How do you grip a surface where greasy side chains sit right beside acids and exposed backbone? A binder has to cover the first without stranding the polar groups around them. That is the problem posed by this site on glutaredoxin-like protein DUF836 from Oceanospirillaceae, approached here with an 85-residue minibinder.

The target sequence: MHNITLYGTLGCHLCEEAEAWLAHFYPQLSYMQIDIACDERLVEQYGIRIPVLAVGSIELDWPFNLEQFQDVMLNQARILESSSSAGQVQSSTRRVLKPIS

The starting binder: PNYSRKEASSLRFNKLLLKKLARGGPPEAKTYLDRLDELERNEGSFKEMSDQIMRVYDFLEKNGKEPIIVRRHRDPFLVFVKEVQ

A model of the two together, with the target as the first chain:
């Protein structure tokens, strides 16, 4: 099951465009919608970017097209496979990023 | 004033976003934000609040240190800002 979240706010016309786009191309897609207006931290993080589609750990800012969406879905699937066989280093210390198996 | 749910959300969002954007802007932005606060304390209508919000966005777009694009839709209800690099 994919964790898919659309960050936006009520009355956001771009957010309505993204919702319509998803309903047109992916009418059976299940996703959560989060109104960022109620959380100052979310406005700080997403306020100038909304609407933002999060697929697991990957974020996609509107506007986007089918190729970008499909790439995000494919890359998220690859990340899930890598996580099941790879270790990760905690962010509390400096790290050199490497592929790990 | 008795704002609808959509109106209240729009006002809250835009106030929070403007507060963030003004931190990087010229000091005159504070005067515009203070006027918005004054309108709110005086129970300003949604139109009065939206008009002042628009004035703050317009000021920041023209006078801010970072490029800001104010995306306006035909609905006068909500002003969007999307930063373009």
């Amino acid at each position: 099951m994919h964790n898919i979240t659309l960050y936006g706010t009520l009355g956001c016309h771009l957010c309505e465009e993204a919702e319509a786009w998803l309903a047109h191309f992916y009418p059976q897609l299940s996703y959560m919608q989060i109104d960022i207006a109620c959380d100052e931290r979310l406005v700080e993080q997403y306020g100038i970017r909304i609407p933002v589609l999060a697929v697991g750990s990957i974020e996609l800012d509107w506007p986007f097209n089918l190729e970008q969406f499909q790439d995000v879905m494919l890359n998220q699937a690859r990340i899930l496979e890598s996580s099941s066989s790879a270790g990760q280093v905690q962010s509390s210390t400096r790290r050199v990023l490497k592929p790990i198996s | 004033p008795n704002y609808s749910r959509k109106e209240a959300s729009s006002l809250r969002f835009n106030k929070l976003l403007l507060k963030k954007l003004a931190r990087g802007g010229p000091p005159e932005a504070k005067t515009y934000l203070d006027r918005l606060d004054e309108l709110e304390r005086n129970e300003g209508s949604f139109k009065e609040m939206s008009d002042q919000i628009m004035r703050v966005y317009d000021f920041l777009e023209k006078n801010g240190k970072e490029p800001i694009i104010v995306r306006r839709h035909r609905d006068p209800f909500l002003v969007f800002v999307k930063e373009v690099q």

Nothing here is measured in a lab: the structures and the verdict on each swap all come from computational prediction. The binder's first helix lies across the target's Ile36, Val43, Ile48 and Ile50, with Asp35, Glu40 and Glu44 nearby, while its fourth helix reaches His13 and Ile48. Each variant is built on the current lead and compared with it.

K19R changes a binder lysine in helix 1 that only grazes the target's Glu40. The predicted call: no real difference. Arginine keeps the charge but finds no steady partner, and the starting design stays in front.

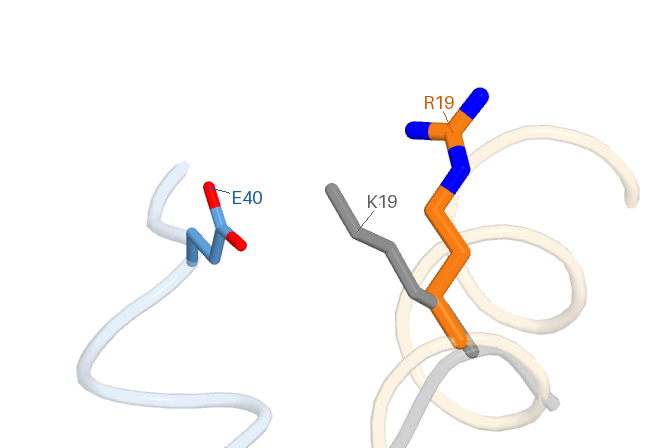
K19R near the target's Glu40, with the old side chain in gray, the new one in orange and target residues in blue. Only one of the repeated predictions is pictured each time, with dashes for its possible hydrogen bonds; the discussion ignores those that don't recur across predictions.

R12L replaces a helix 1 arginine that rests against the target's Ala37 and hydrogen-bonds to its backbone. This variant is predicted to bind more weakly than the current lead. Leucine still touches Ala37 but has no side-chain donor, so the missing hydrogen bond is the likely cost.

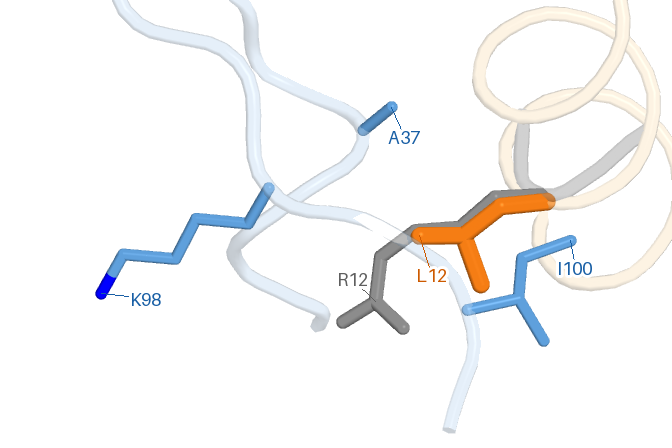
R12L with the target's Ala37, Lys98 and Ile100.

R12I+L78Q changes the same arginine along with Leu78, a helix 4 residue with no steady target contact. The binder is expected to show a large loss in affinity. No reliable pose emerges. Isoleucine cannot make arginine's hydrogen bond either, though the glutamine may share the blame.

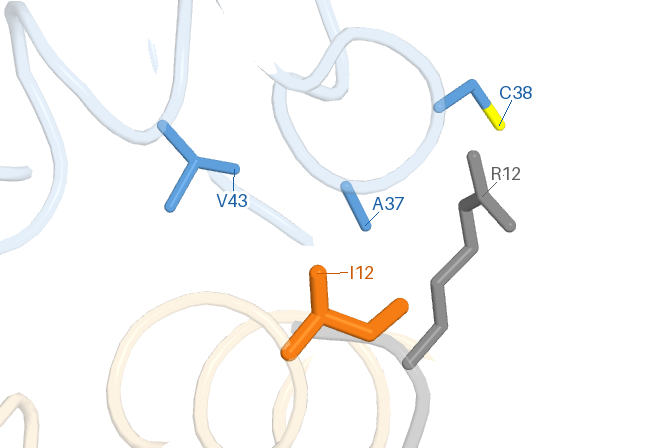
R12I with the target's Ala37, Cys38 and Val43.

P76T swaps a helix 4 proline that makes no lasting contact with the target. The modelled binder now holds on more tightly. Thr76 nestles against the target's Gly11 and hydrogen-bonds to its backbone, and removing a proline may also steady the helix. This variant becomes the current lead.

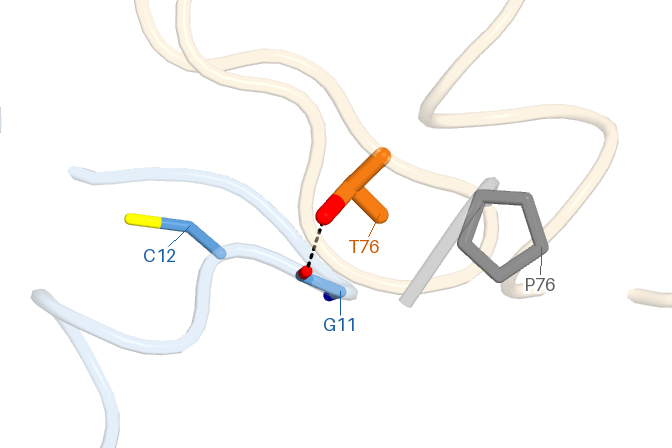
P76T with the target's Gly11 and Cys12.

S9G strips the side chain from a helix 1 serine that hydrogen-bonds to the target's Thr9 and Asp35 and touches Leu10. Grafting it onto the lead is predicted to loosen the grip severely. The model cannot place the binder with confidence, plausibly because a hydroxyl anchoring this end of the helix is gone.

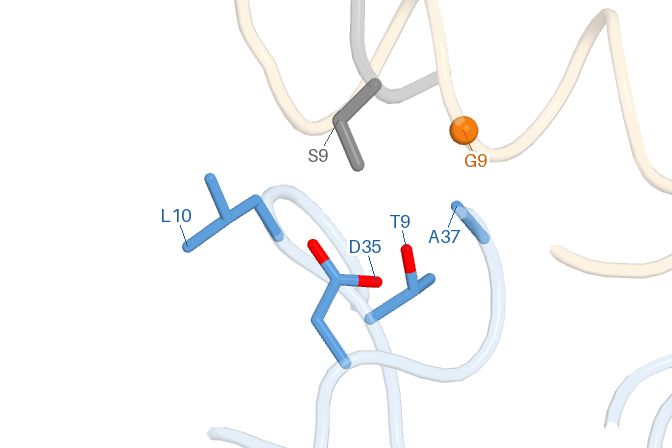
S9G with the target's Thr9, Leu10, Asp35 and Ala37.

L16Q+R23D alters a helix 1 leucine lying against the target's Glu40 and Val43, plus a loop arginine salt-bridged to Glu44. The computed call: far worse. There is no dependable pose to inspect. Glutamine makes a greasy contact polar and aspartate puts acid near acid, so either could be responsible.

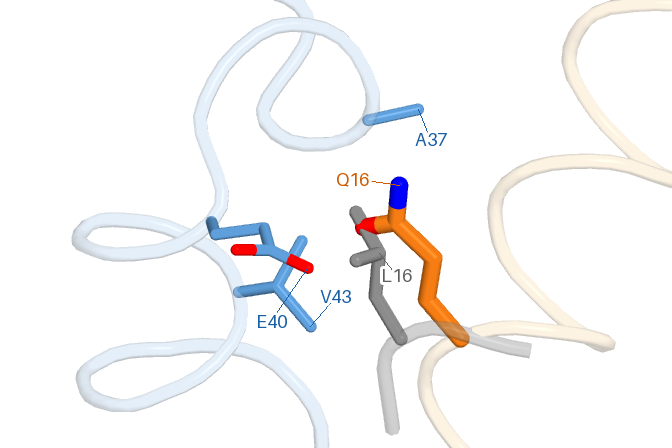
L16Q with the target's Ala37, Glu40 and Val43.

K20T shortens a helix 1 lysine that leans on the target's Glu44. The variant is expected to show weaker binding than the current lead. Threonine still touches Glu44, but the binder's Ser9 loses its hydrogen bond to Asp35, and its Lys19 loses a salt bridge that the lead makes with Glu40. A short, branched, neutral residue may seat the helix less well along this acidic edge.

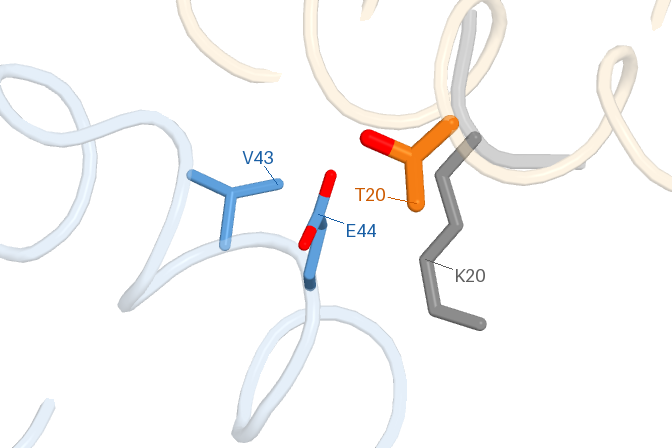
K20T with the target's Val43 and Glu44.

S9P returns to the serine that bonds with the target's Thr9 and Asp35. Predicted affinity falls steeply, and no convincing pose remains. Proline can distort a helix, but like glycine it also lacks a hydroxyl, the simplest explanation for both results.

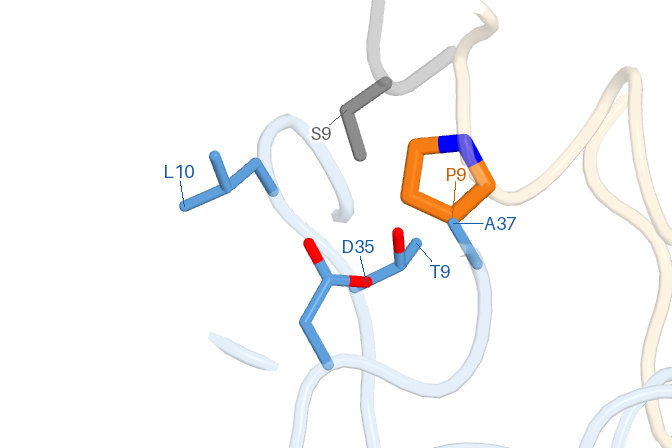
S9P with the target's Thr9, Leu10, Asp35 and Ala37.

R12K+L78W changes the arginine bonded to the target's Ala37 backbone, and Leu78, which in the current lead touches the target's Leu14. The modelled binder holds on far more loosely. Lys12 keeps the charge and the Ala37 contact but not the hydrogen bond, while Trp78 merely brushes Gly11 and Cys12. The effects cannot be separated, though the lost bond echoes R12L.

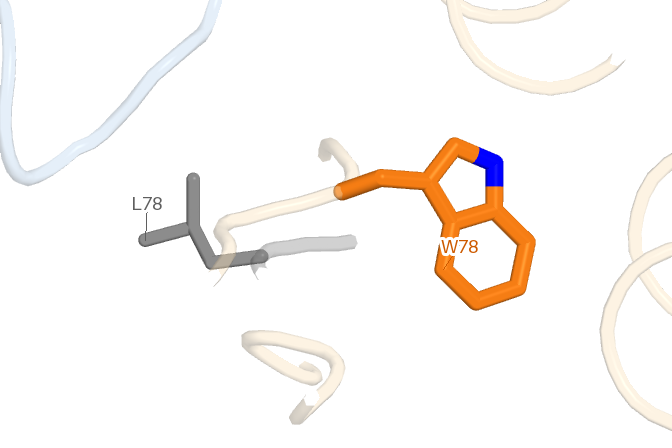
L78W, with no target residue close enough to draw.

R23H replaces the loop arginine that pairs with the target's Glu44. The swap weakens the predicted grip. Histidine makes no steady contact, and the bridge from the binder's Lys19 to Glu40 disappears too. Shorter and mostly neutral, it probably lacks the reach and charge this position needs.

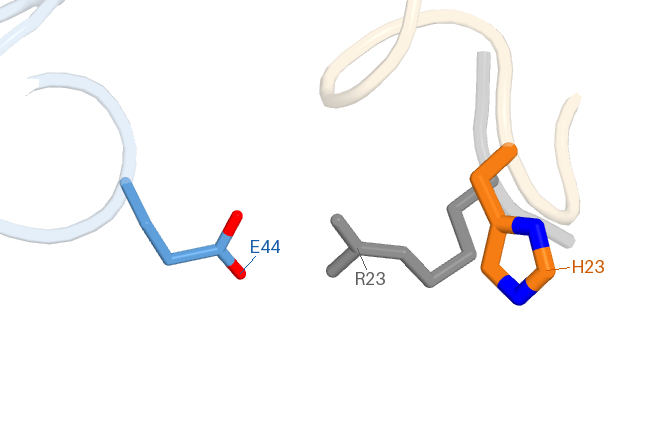
R23H with the target's Glu44.

L17T changes a helix 1 leucine covering the target's Val43, Gly47 and Ile48. The predicted call: much worse. The binder finds no trustworthy pose, presumably because threonine is too small and polar to cover this nonpolar patch.

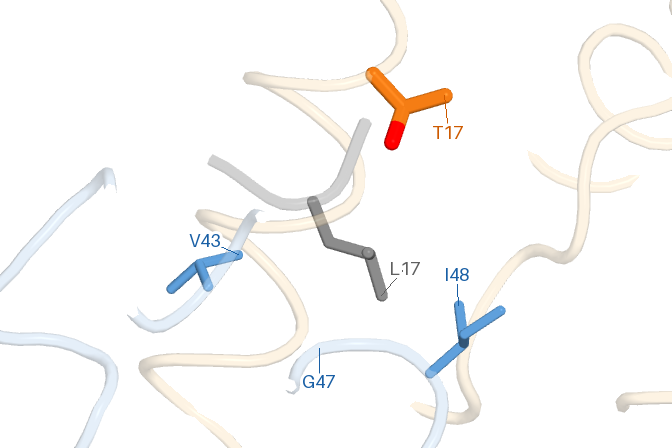
L17T with the target's Val43, Gly47 and Ile48.

L21R puts a charge in place of a helix 1 leucine that just skims the target's Ile48. This variant is expected to bind far more weakly. Arginine skims Ile48 too, and the binder's His73 loses contact with the target's His13. Those changes hardly explain so large a drop; perhaps the leucine supports the binder's own fold.

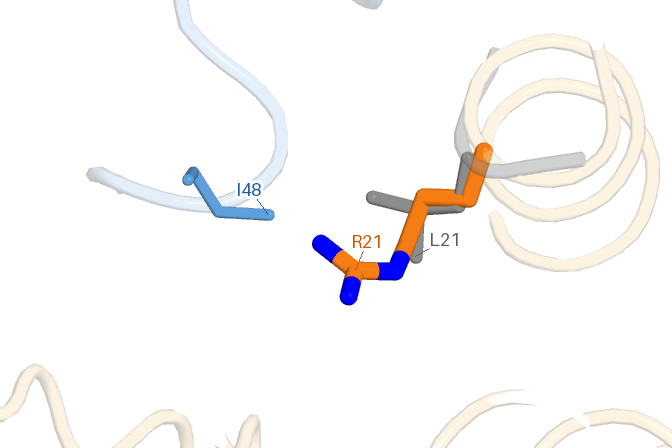
L21R with the target's Ile48.

E66S+R74K changes a loop glutamate that grazes the target's Ile48 and a helix 4 arginine with no steady contact. The binder shows a computed gain in affinity. Neither new residue engages the target, but the binder's Lys20 gains a salt bridge to Glu44, and its Pro67 and Ile68 meet Ile48 as Leu17 lets go of it. The benefit looks indirect and cannot be assigned to either swap. Both are carried forward.

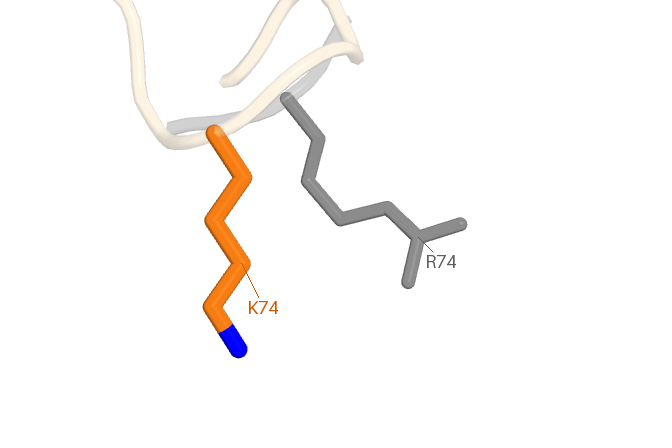
R74K, with no target residue near enough to show.

F13M replaces the helix 1 phenylalanine that touches the target's Thr9, Ile36, Ala37, Val43, Gly47 and Ile50. The binder is predicted to hold on much more loosely, and no credible pose appears. Methionine is hydrophobic too, but a flexible chain probably cannot fill this space as a broad, rigid ring does.

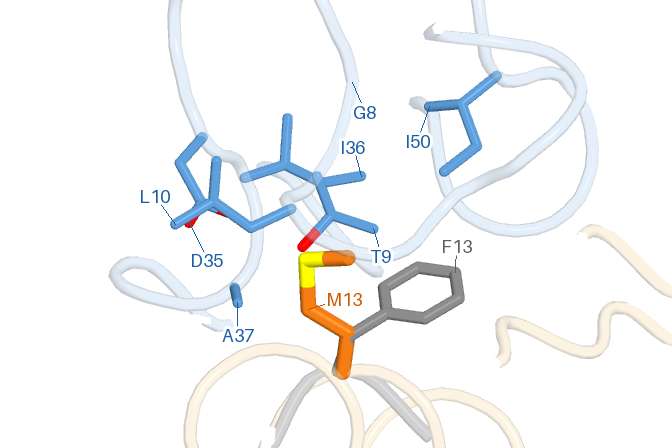
F13M with target residues including Thr9, Ile36, Ala37 and Ile50.

I68R swaps a helix 4 isoleucine resting on the target's Ile48. Grafting it onto the lead greatly improves the modelled grip. Arg68 has no steady target contact, but the pose shifts. The binder's Leu17, Lys20 and Leu21 now close on Ile48, while its Pro67 leaves that residue, Lys6 leaves Gly11 and His73 leaves His13. Giving up one greasy contact seems to allow a better overall seating, and this becomes the current lead.

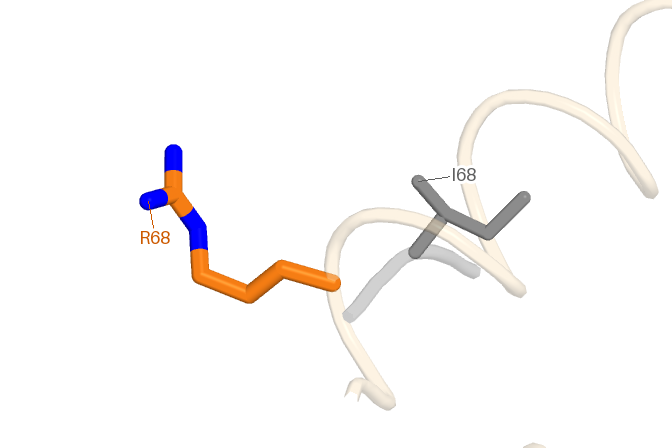
I68R, with no target residue within drawing distance.

V79I enlarges a helix 4 valine that touches the target's His13. The predicted call: about the same. Isoleucine makes the same contact, its extra carbon apparently adding little, so valine stays.

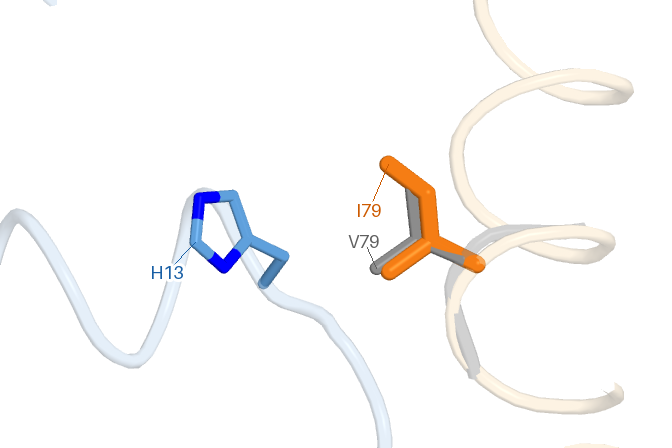
V79I with the target's His13.

The best design overall carries E66S+I68R+R74K+P76T. It has a confidently modelled interface and is predicted to bind far better than the start.

Its sequence: PNYSRKEASSLRFNKLLLKKLARGGPPEAKTYLDRLDELERNEGSFKEMSDQIMRVYDFLEKNGKSPRIVRRHKDTFLVFVKEVQ

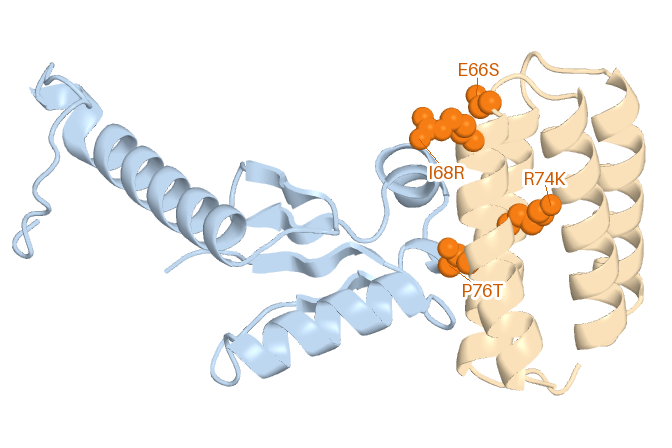
The final complex, with the target in pale blue, the binder in pale orange and side chains that differ from the start as orange spheres.

So what does this target want? The predictions favor a helix with a nonpolar center: an aromatic ring at binder position 13, and leucines at 17 and 21 by the target's Ile48. Leu16 covers Val43, though it is never tested alone. Around that center, they favor Ser9's hydroxyl for the target's Thr9 and Asp35, Arg12 for the Ala37 backbone, and long, positive side chains at 20 and 23 for Glu44.

On helix 4, the predictions prefer threonine to proline at 76, where it ends up against the target's Cys12 and His13, and arginine to isoleucine at 68. In the final pose, the binder's Arg72 and His73 hydrogen-bond to the target backbone around Ile48, though no swap tests them. Positions 19 and 79 tolerate the conservative changes tried. The things to avoid are removing the polar anchors, shrinking or charging the nonpolar center, and shortening the basic residues that face the target's acids.